The target was a DUF6916 domain-containing protein from Alcanivoracaceae.

Target sequence: MSDLLTLAQAHAACGSTFVTRVRSTAGEVCVPLLLEQVTESPARSGYVQFALLFTAPAAQPLVQATFLLTHDTLGETPVFLVPVGQRGDLIEYEAVFSYPEPTEPAGT

Starting minibinder sequence: QNFKEFRIKSDIQPAVEIPRSEQEETLEWLETIIREYEAEGPKLSPEEREWLINLKRSEVYLREVLAQ

Predicted starting complex, target first:
């Protein structure tokens, strides 16, 4: 169901729109999330760390939760979104990634 | 408390449920890296201090979600 979003994928997707399906008492809808910014942390040994800033309509406010985001070229990835502010009729959400750097070629 | 809280009240929920075990693994990684940053304390660069703030925000909110 889910893959780790890489830093390269995040940079490539910056400026594009992800979509998540949500449900409320009124039914299910899709909420668009614009990836506005990727911020890299200073390197730490063996970790990949970066943050994503999304904006989405304040008309469908999202509580903090893990949402499955879909993207035209990246497929599906689970993202823990935390609301961090509001800019007009957009709410800002942050997602922080911190995971061990994958080392998948066995040997060499 | 090192970050400004911004809280939303809403009945909107994710339509696709992510397994609790995946979220617990994320929390464990957050706790681990936060401990490493805090052990460095005053040696952290300003950029690292800001990262620690972001990590703590995510940890607090994810812990709240999982406590339900």
């Amino acid at each position: 169901m889910s893959d780790l979003l890489t830093l390269a994928q995040a940079h490539a997707a910056c400026g594009s729109t992800f979509v998540t399906r949500v449900r409320s008492t009124a039914g299910e809808v899709c909420v668009p999330l614009l990836l506005e910014q990727v911020t890299e942390s200073p390197a730490r040994s063996g970790y990949v760390q970066f943050a994503l800033l999304f904006t989405a309509p304040a008309a469908q406010p999202l509580v903090q939760a893990t949402f499955l985001l879909t993207h035209d070229t990246l497929g599906e990835t689970p993202v823990f979104l935390v609301p961090v502010g509001q800019r007009g009729d957009l709410i800002e959400y942050e997602a922080v990634f911190s995971y061990p750097e994958p080392t998948e070629p066995a040997g060499t | 408390q090192n970050f400004k809280e911004f809280r939303i009240k809403s009945d909107i929920q994710p339509a696709v449920e992510i397994p609790r075990s995946e979220q617990e693994e994320t929390l464990e990684w957050l706790e681990t890296i936060i401990r490493e940053y805090e052990a460095e304390g005053p040696k952290l660069s300003p950029e690292e201090r800001e990262w620690l703030i972001n990590l703590k925000r995510s940890e607090v909110y994810l812990r709240e979600v999982l406590a339900q």

All structures and binding effects described here were predicted by computation, and none was measured.

The first candidate paired S10I with L62F and scored far below the starting design, which remained the reference. Binder Ser10, in the long N-terminal loop, had hydrogen-bonded to the backbone of target Pro61, while Leu62, in the second helix, had rested on target Phe80. Isoleucine cannot make that side-chain bond, but no reliable pose emerged, and the two changes could not be judged separately.

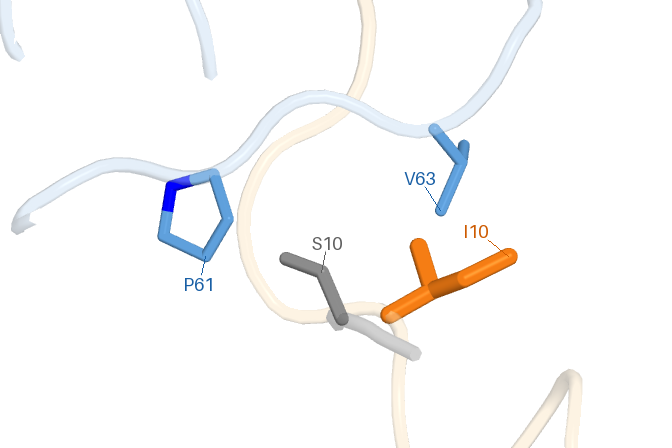
S10I laid onto the earlier design's pose near target Pro61 and Val63, with the old side chain gray, the new one orange and target residues blue. In every panel, a dashed line is a polar contact in that particular model; the text goes by what most predictions agree on, which may be fewer bonds.

A15E scored level with the reference and was not kept. Like alanine, glutamate at this loop position made backbone hydrogen bonds with target Arg21 and Arg23 and touched Val22. It added a salt bridge to Arg21 but also came near the target's negatively charged Glu28, so attraction and repulsion may have cancelled.

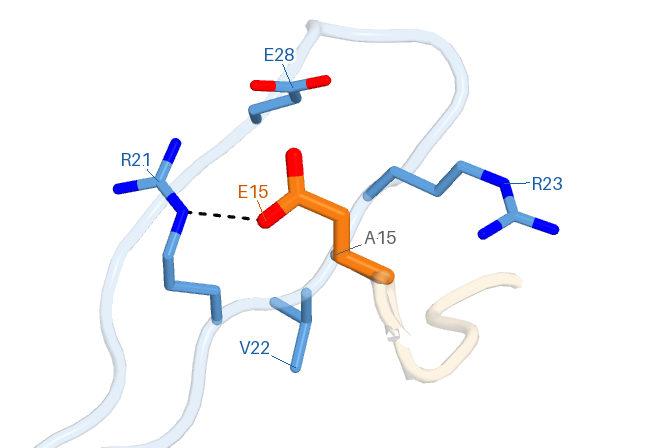
A15E with target Arg21, Val22, Arg23 and Glu28.

I33M, in the first helix, scored far above the reference and replaced it. Isoleucine had lain against target Tyr47 and Ser98; methionine kept Tyr47 and reached Arg44 and Gln49 in place of Ser98. Binder Trp29 also gained contact with target Leu4, and binder Ser58 with target Val96. The flexible, unbranched side chain probably fitted this surface better and let both helices settle.

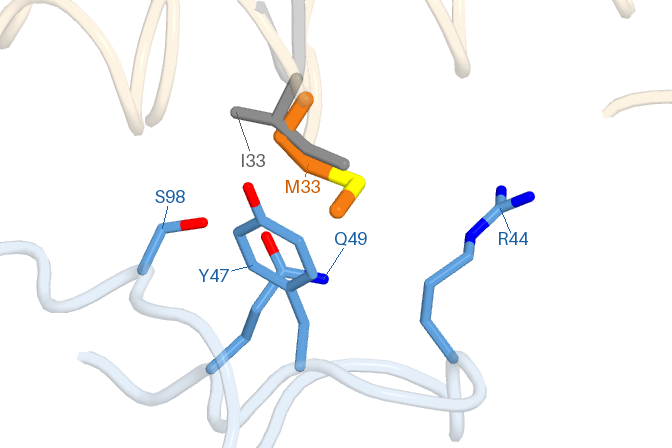
I33M with target Arg44, Tyr47, Gln49 and Ser98.

With F6P, the candidate fell far below the reference. The phenyl ring in the binder's loop had covered target Pro83, Val84 and Gly85, whereas proline reached only Val84. Binder Ile8, Arg57 and Ser58 each lost packing too, suggesting that the large ring helped hold more than its own patch in place.

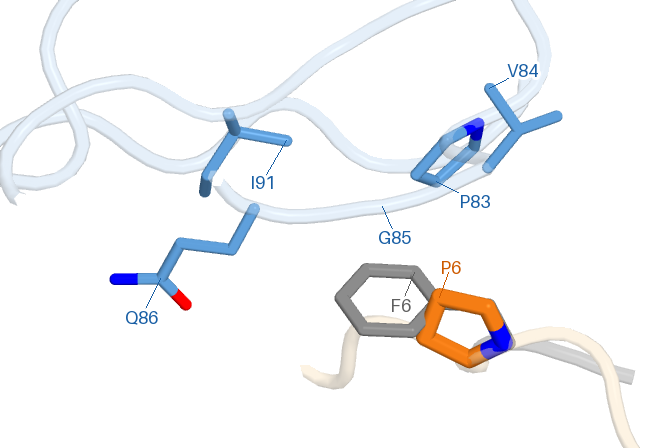
F6P with target Pro83, Val84, Gly85, Gln86 and Ile91.

S10N scored far below the reference. The binder could no longer be placed with confidence, so no new contacts could be read. Asparagine is polar but longer than serine, and perhaps could not reproduce the short hydrogen bond to the backbone of target Pro61.

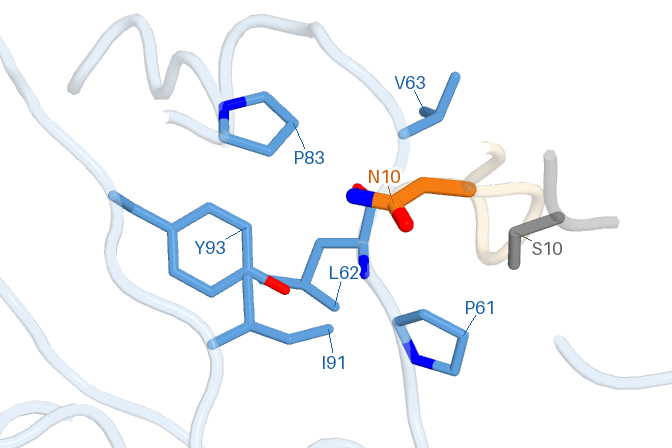
S10N with target Pro61, Leu62, Val63, Pro83, Ile91 and Tyr93.

The L44E candidate came in below the reference. Binder Leu44, in the loop between the helices, had only grazed target Arg44, and glutamate found no lasting partner. Binder Glu36 gained a salt bridge to that arginine, but Met33 and Tyr37 lost their contacts with target Gln49, and Trp29 lost target Leu4. The leucine may have mattered mainly by keeping the first helix positioned.

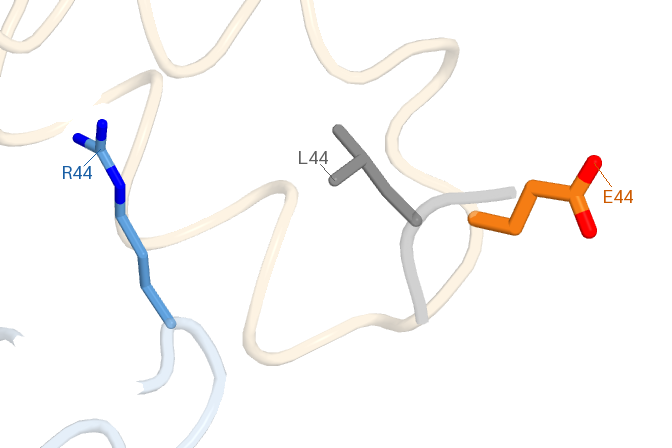
L44E with target Arg44.

Together, I12Y and Q13Y scored below the reference. In the binder's loop, Tyr12 kept isoleucine's contacts with target Val22, Gln60 and Pro61, adding Ser24, Leu62 and backbone bonds to Pro61 and Val63. Tyr13 retained the backbone bond to target Arg23 and packed against Arg23 and Val63. However, binder Ile8 left target Pro61 and Leu62, and Ser10 moved its hydrogen bond from Pro61 to Leu62. The rings seemed to rearrange the loop at a net cost, though neither was tested alone.

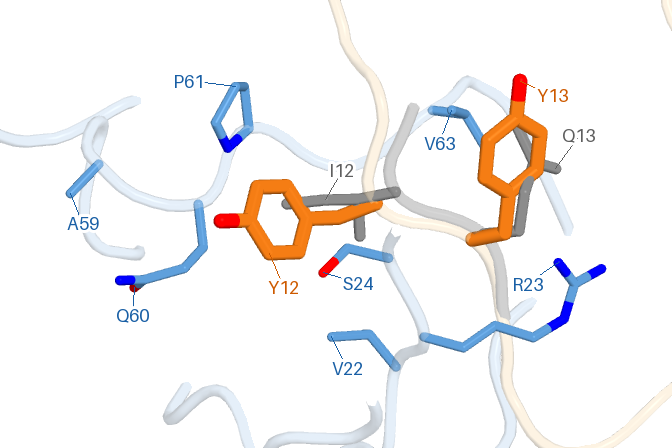
I12Y and Q13Y with target Val22, Arg23, Ser24, Ala59, Gln60, Pro61 and Val63.

S58R, in the second helix, landed far below the reference. Serine had sat against target Val96; arginine bonded to that residue's backbone and lay on Phe80. Despite some new packing elsewhere, binder Gln23 lost its hydrogen bond and packing with target Thr66, and Trp29 lost target Leu4. A long, charged side chain on this hydrophobic surface probably displaced the helices.

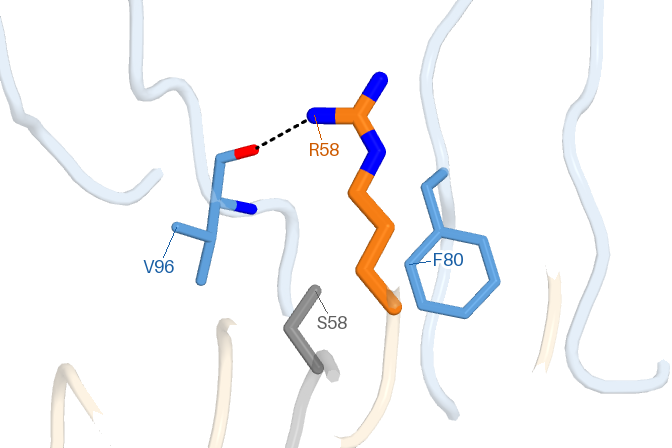
S58R with target Phe80 and Val96.

Combining S10G and A15G put the candidate far below the reference. The modelled pose was too uncertain to interpret. Glycine removed both the hydroxyl that had bonded to target Pro61 and the methyl group beside target Arg21 and Val22, and may also have loosened the loop. The share due to each change was unknown.

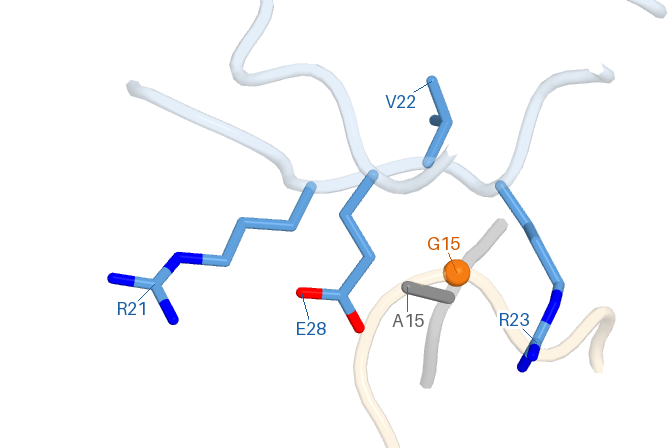
A15G with target Arg21, Val22, Arg23 and Glu28.

A15E with T26H scored above the reference, and both changes were carried forward. Binder Glu15 again formed a salt bridge with target Arg21 while lying close to Glu28. In the first helix, Thr26 had made no lasting target contact, and histidine only brushed target Phe80 and Val96. Binder Pro14 gained a backbone hydrogen bond to target Arg23. A15E alone had been neutral, but that was before I33M, so the gain could not be assigned to either change.

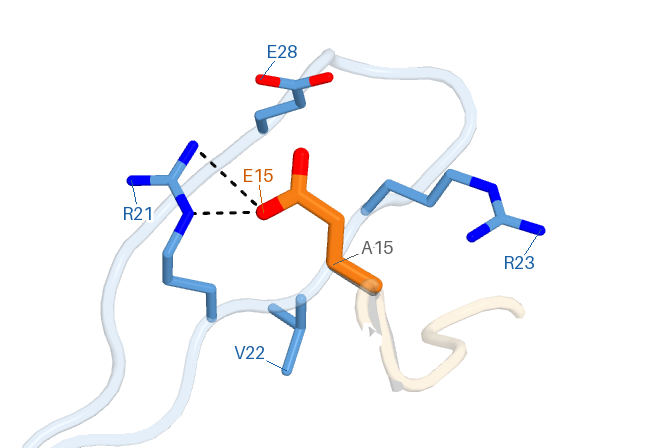
A15E with target Arg21, Val22, Arg23 and Glu28.

I8V roughly tied with the reference, which stayed in place. The shorter loop residue kept target Pro61 and Pro83, gave up Leu62 and Ile91, and picked up Val63. This hydrophobic patch apparently accepted either branched side chain.

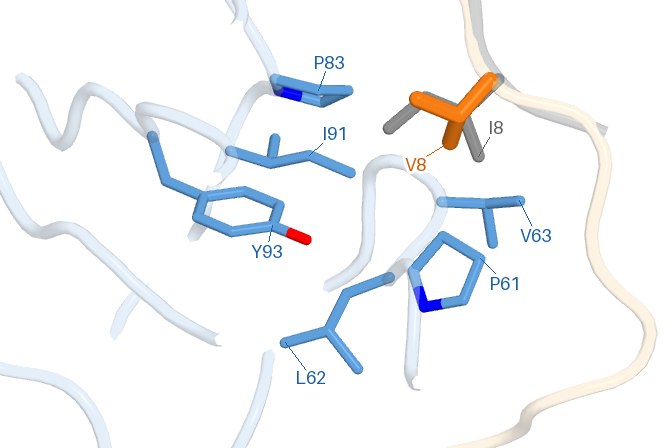
I8V with target Pro61, Leu62, Val63, Pro83, Ile91 and Tyr93.

For S10W, the score was far below the reference. Tryptophan still touched target Pro61 but made no hydrogen bond to its backbone. Binder Ile12 gained a backbone bond with target Val63, while Ile8 lost target Pro83 and Ile91, and Asp11 lost its bond to target Thr25. Taken with the earlier replacements, this suggested that the loop depended on serine's small size and hydroxyl together.

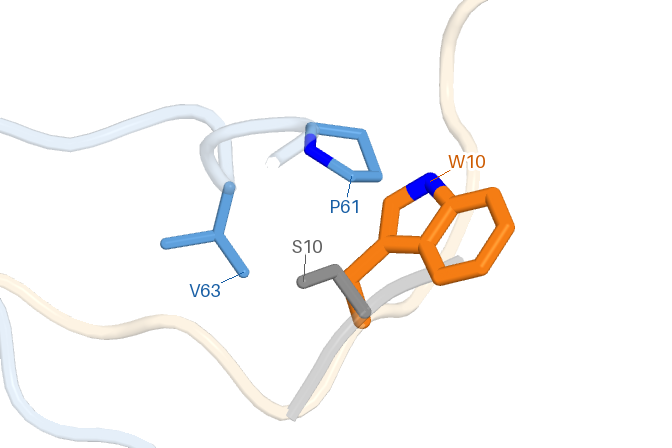
S10W with target Pro61 and Val63.

E48Y, early in the second helix, scored about the same as the reference and was set aside. Tyrosine kept contact with target Pro42 and traded the salt bridge to Arg44 for packing and a backbone hydrogen bond at Ala43. Binder Glu36 took up a salt bridge with target Arg44, which may have compensated.

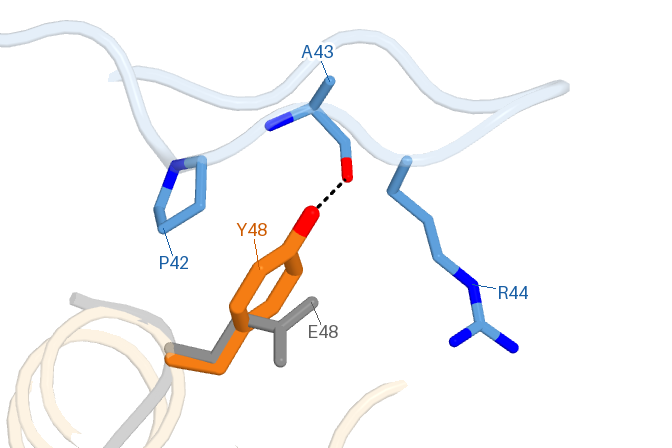
E48Y with target Pro42, Ala43 and Arg44.

W29Y left the score essentially unchanged and was not adopted. The smaller ring in the first helix still met target Tyr99 and Pro100 but no longer reached Leu4, and binder Glu22 lost target Met1. These contacts with the target's N-terminus appeared to contribute little.

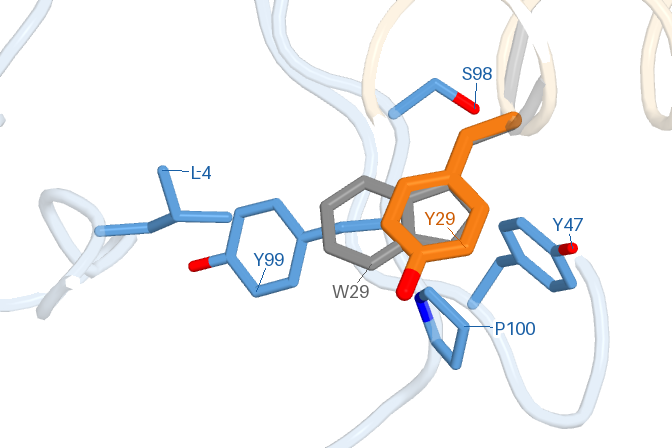
W29Y with target Leu4, Tyr47, Ser98, Tyr99 and Pro100.

The L55Q candidate finished even with the reference and went no further. Leucine, in the second helix, had made only glancing contact with target Gln49, Val96 and Ser98, whereas glutamine hydrogen-bonded to Gln49. The new bond may merely have repaid the cost of taking a polar group out of water.

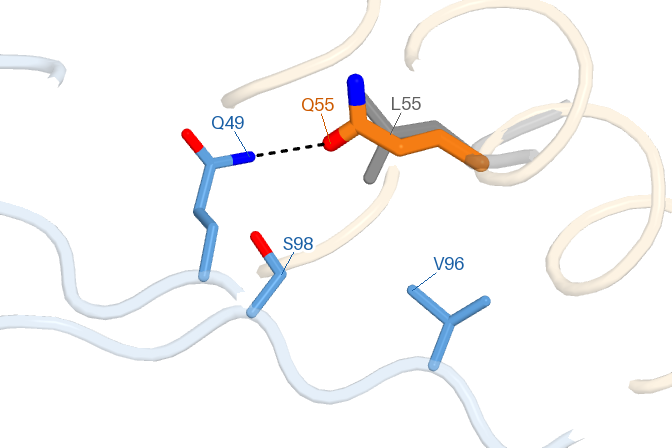
L55Q with target Gln49, Val96 and Ser98.

F6S dropped the candidate far below the reference. Phenylalanine had spanned target Pro83 through Gln86, and serine held none of that stretch. Binder Phe3 moved onto target Val84 and Gly85, but Ile8 lost target Ile91. As with proline, the likely problem was the missing broad, nonpolar surface, for which Phe3 did not make up.

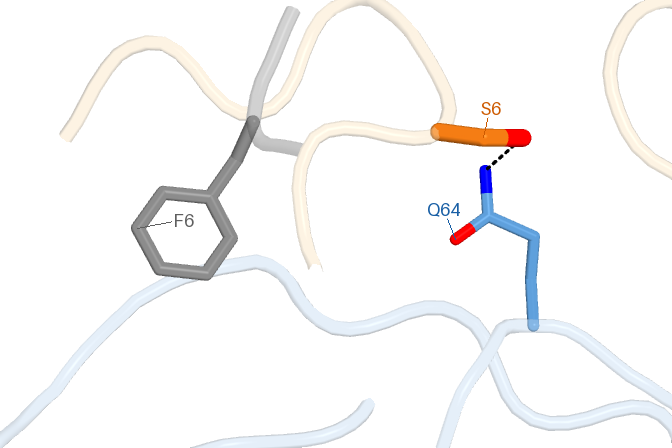
F6S with target Gln64, the old binder laid onto the new pose.

R57Q, in the second helix, scored below the reference. Arginine had formed a salt bridge with target Glu94, while the shorter, neutral glutamine made no persistent contact. A new hydrogen bond from binder Glu64 to target Gln64 apparently did not offset the lost charge pair.

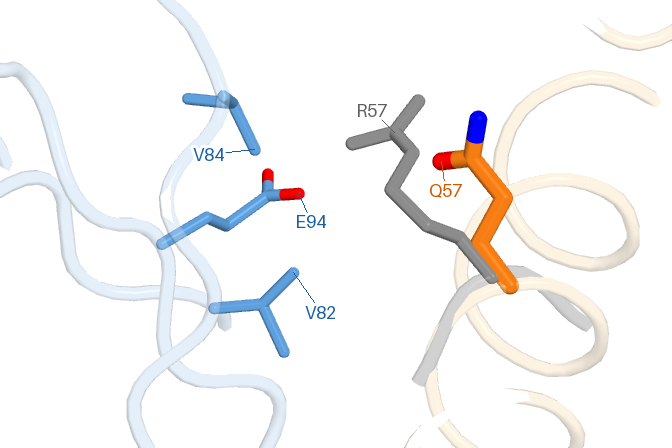
R57Q with target Val82, Val84 and Glu94.

W51F scored above the reference and took its place. In the second helix, phenylalanine kept tryptophan's packing on target Ser41, Gln49, Phe50, Ala51 and Val96, losing Pro42 and the hydrogen bond to Gln49. Binder Trp29 gained target Tyr47, and binder Glu36 and Tyr37 formed hydrogen bonds with target Ser45 and Ser41, respectively. The smaller ring plausibly let the first helix sit more snugly.

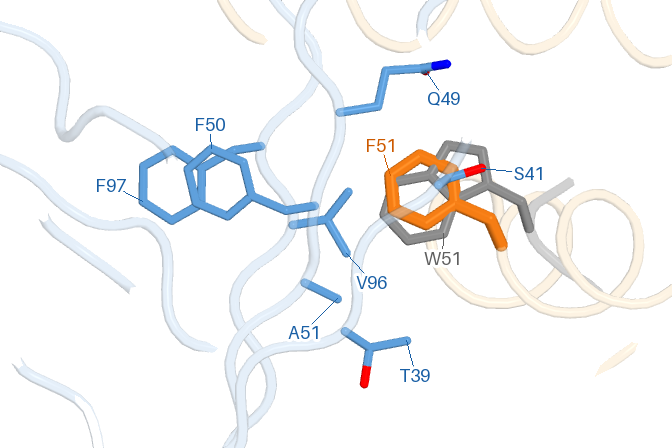
W51F with target Thr39, Ser41, Gln49, Phe50, Ala51, Val96 and Phe97.

That candidate was the best overall. It carried A15E, T26H, I33M and W51F, had a confidently predicted interface, and scored far above the starting design.

Final sequence: QNFKEFRIKSDIQPEVEIPRSEQEEHLEWLETMIREYEAEGPKLSPEEREFLINLKRSEVYLREVLAQ

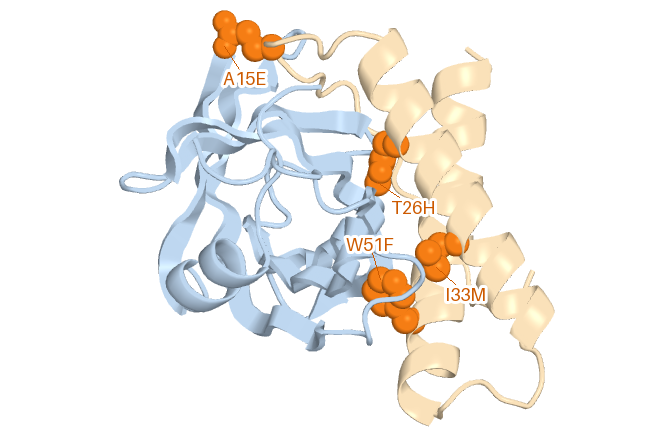
The whole final complex, with the target pale blue, the binder pale orange and side chains that differ from the start as orange spheres.

For this target, the predictions favored a loop anchored by a large nonpolar ring at binder position 6, over target Pro83 to Gln86, and by serine at 10, bonded to the backbone of target Pro61. Between them, isoleucine or valine served at 8. The loop's backbone paired with target Arg21 and Arg23, and Glu15 was favorable only in the candidate that also introduced His26.

On the helices, the predictions favored flexible methionine at 33 against target Arg44, Tyr47 and Gln49, phenylalanine over tryptophan at 51 beside target Ala51 and Val96, and positively charged arginine at 57 opposite target Glu94. Tryptophan and tyrosine did equally well at 29, and positions 48 and 55 tolerated the changes tried. The predictions argued against shrinking Phe6, replacing Ser10, placing tyrosines at both 12 and 13, exchanging Leu44 for an acid, or putting a long, charged side chain in place of small Ser58.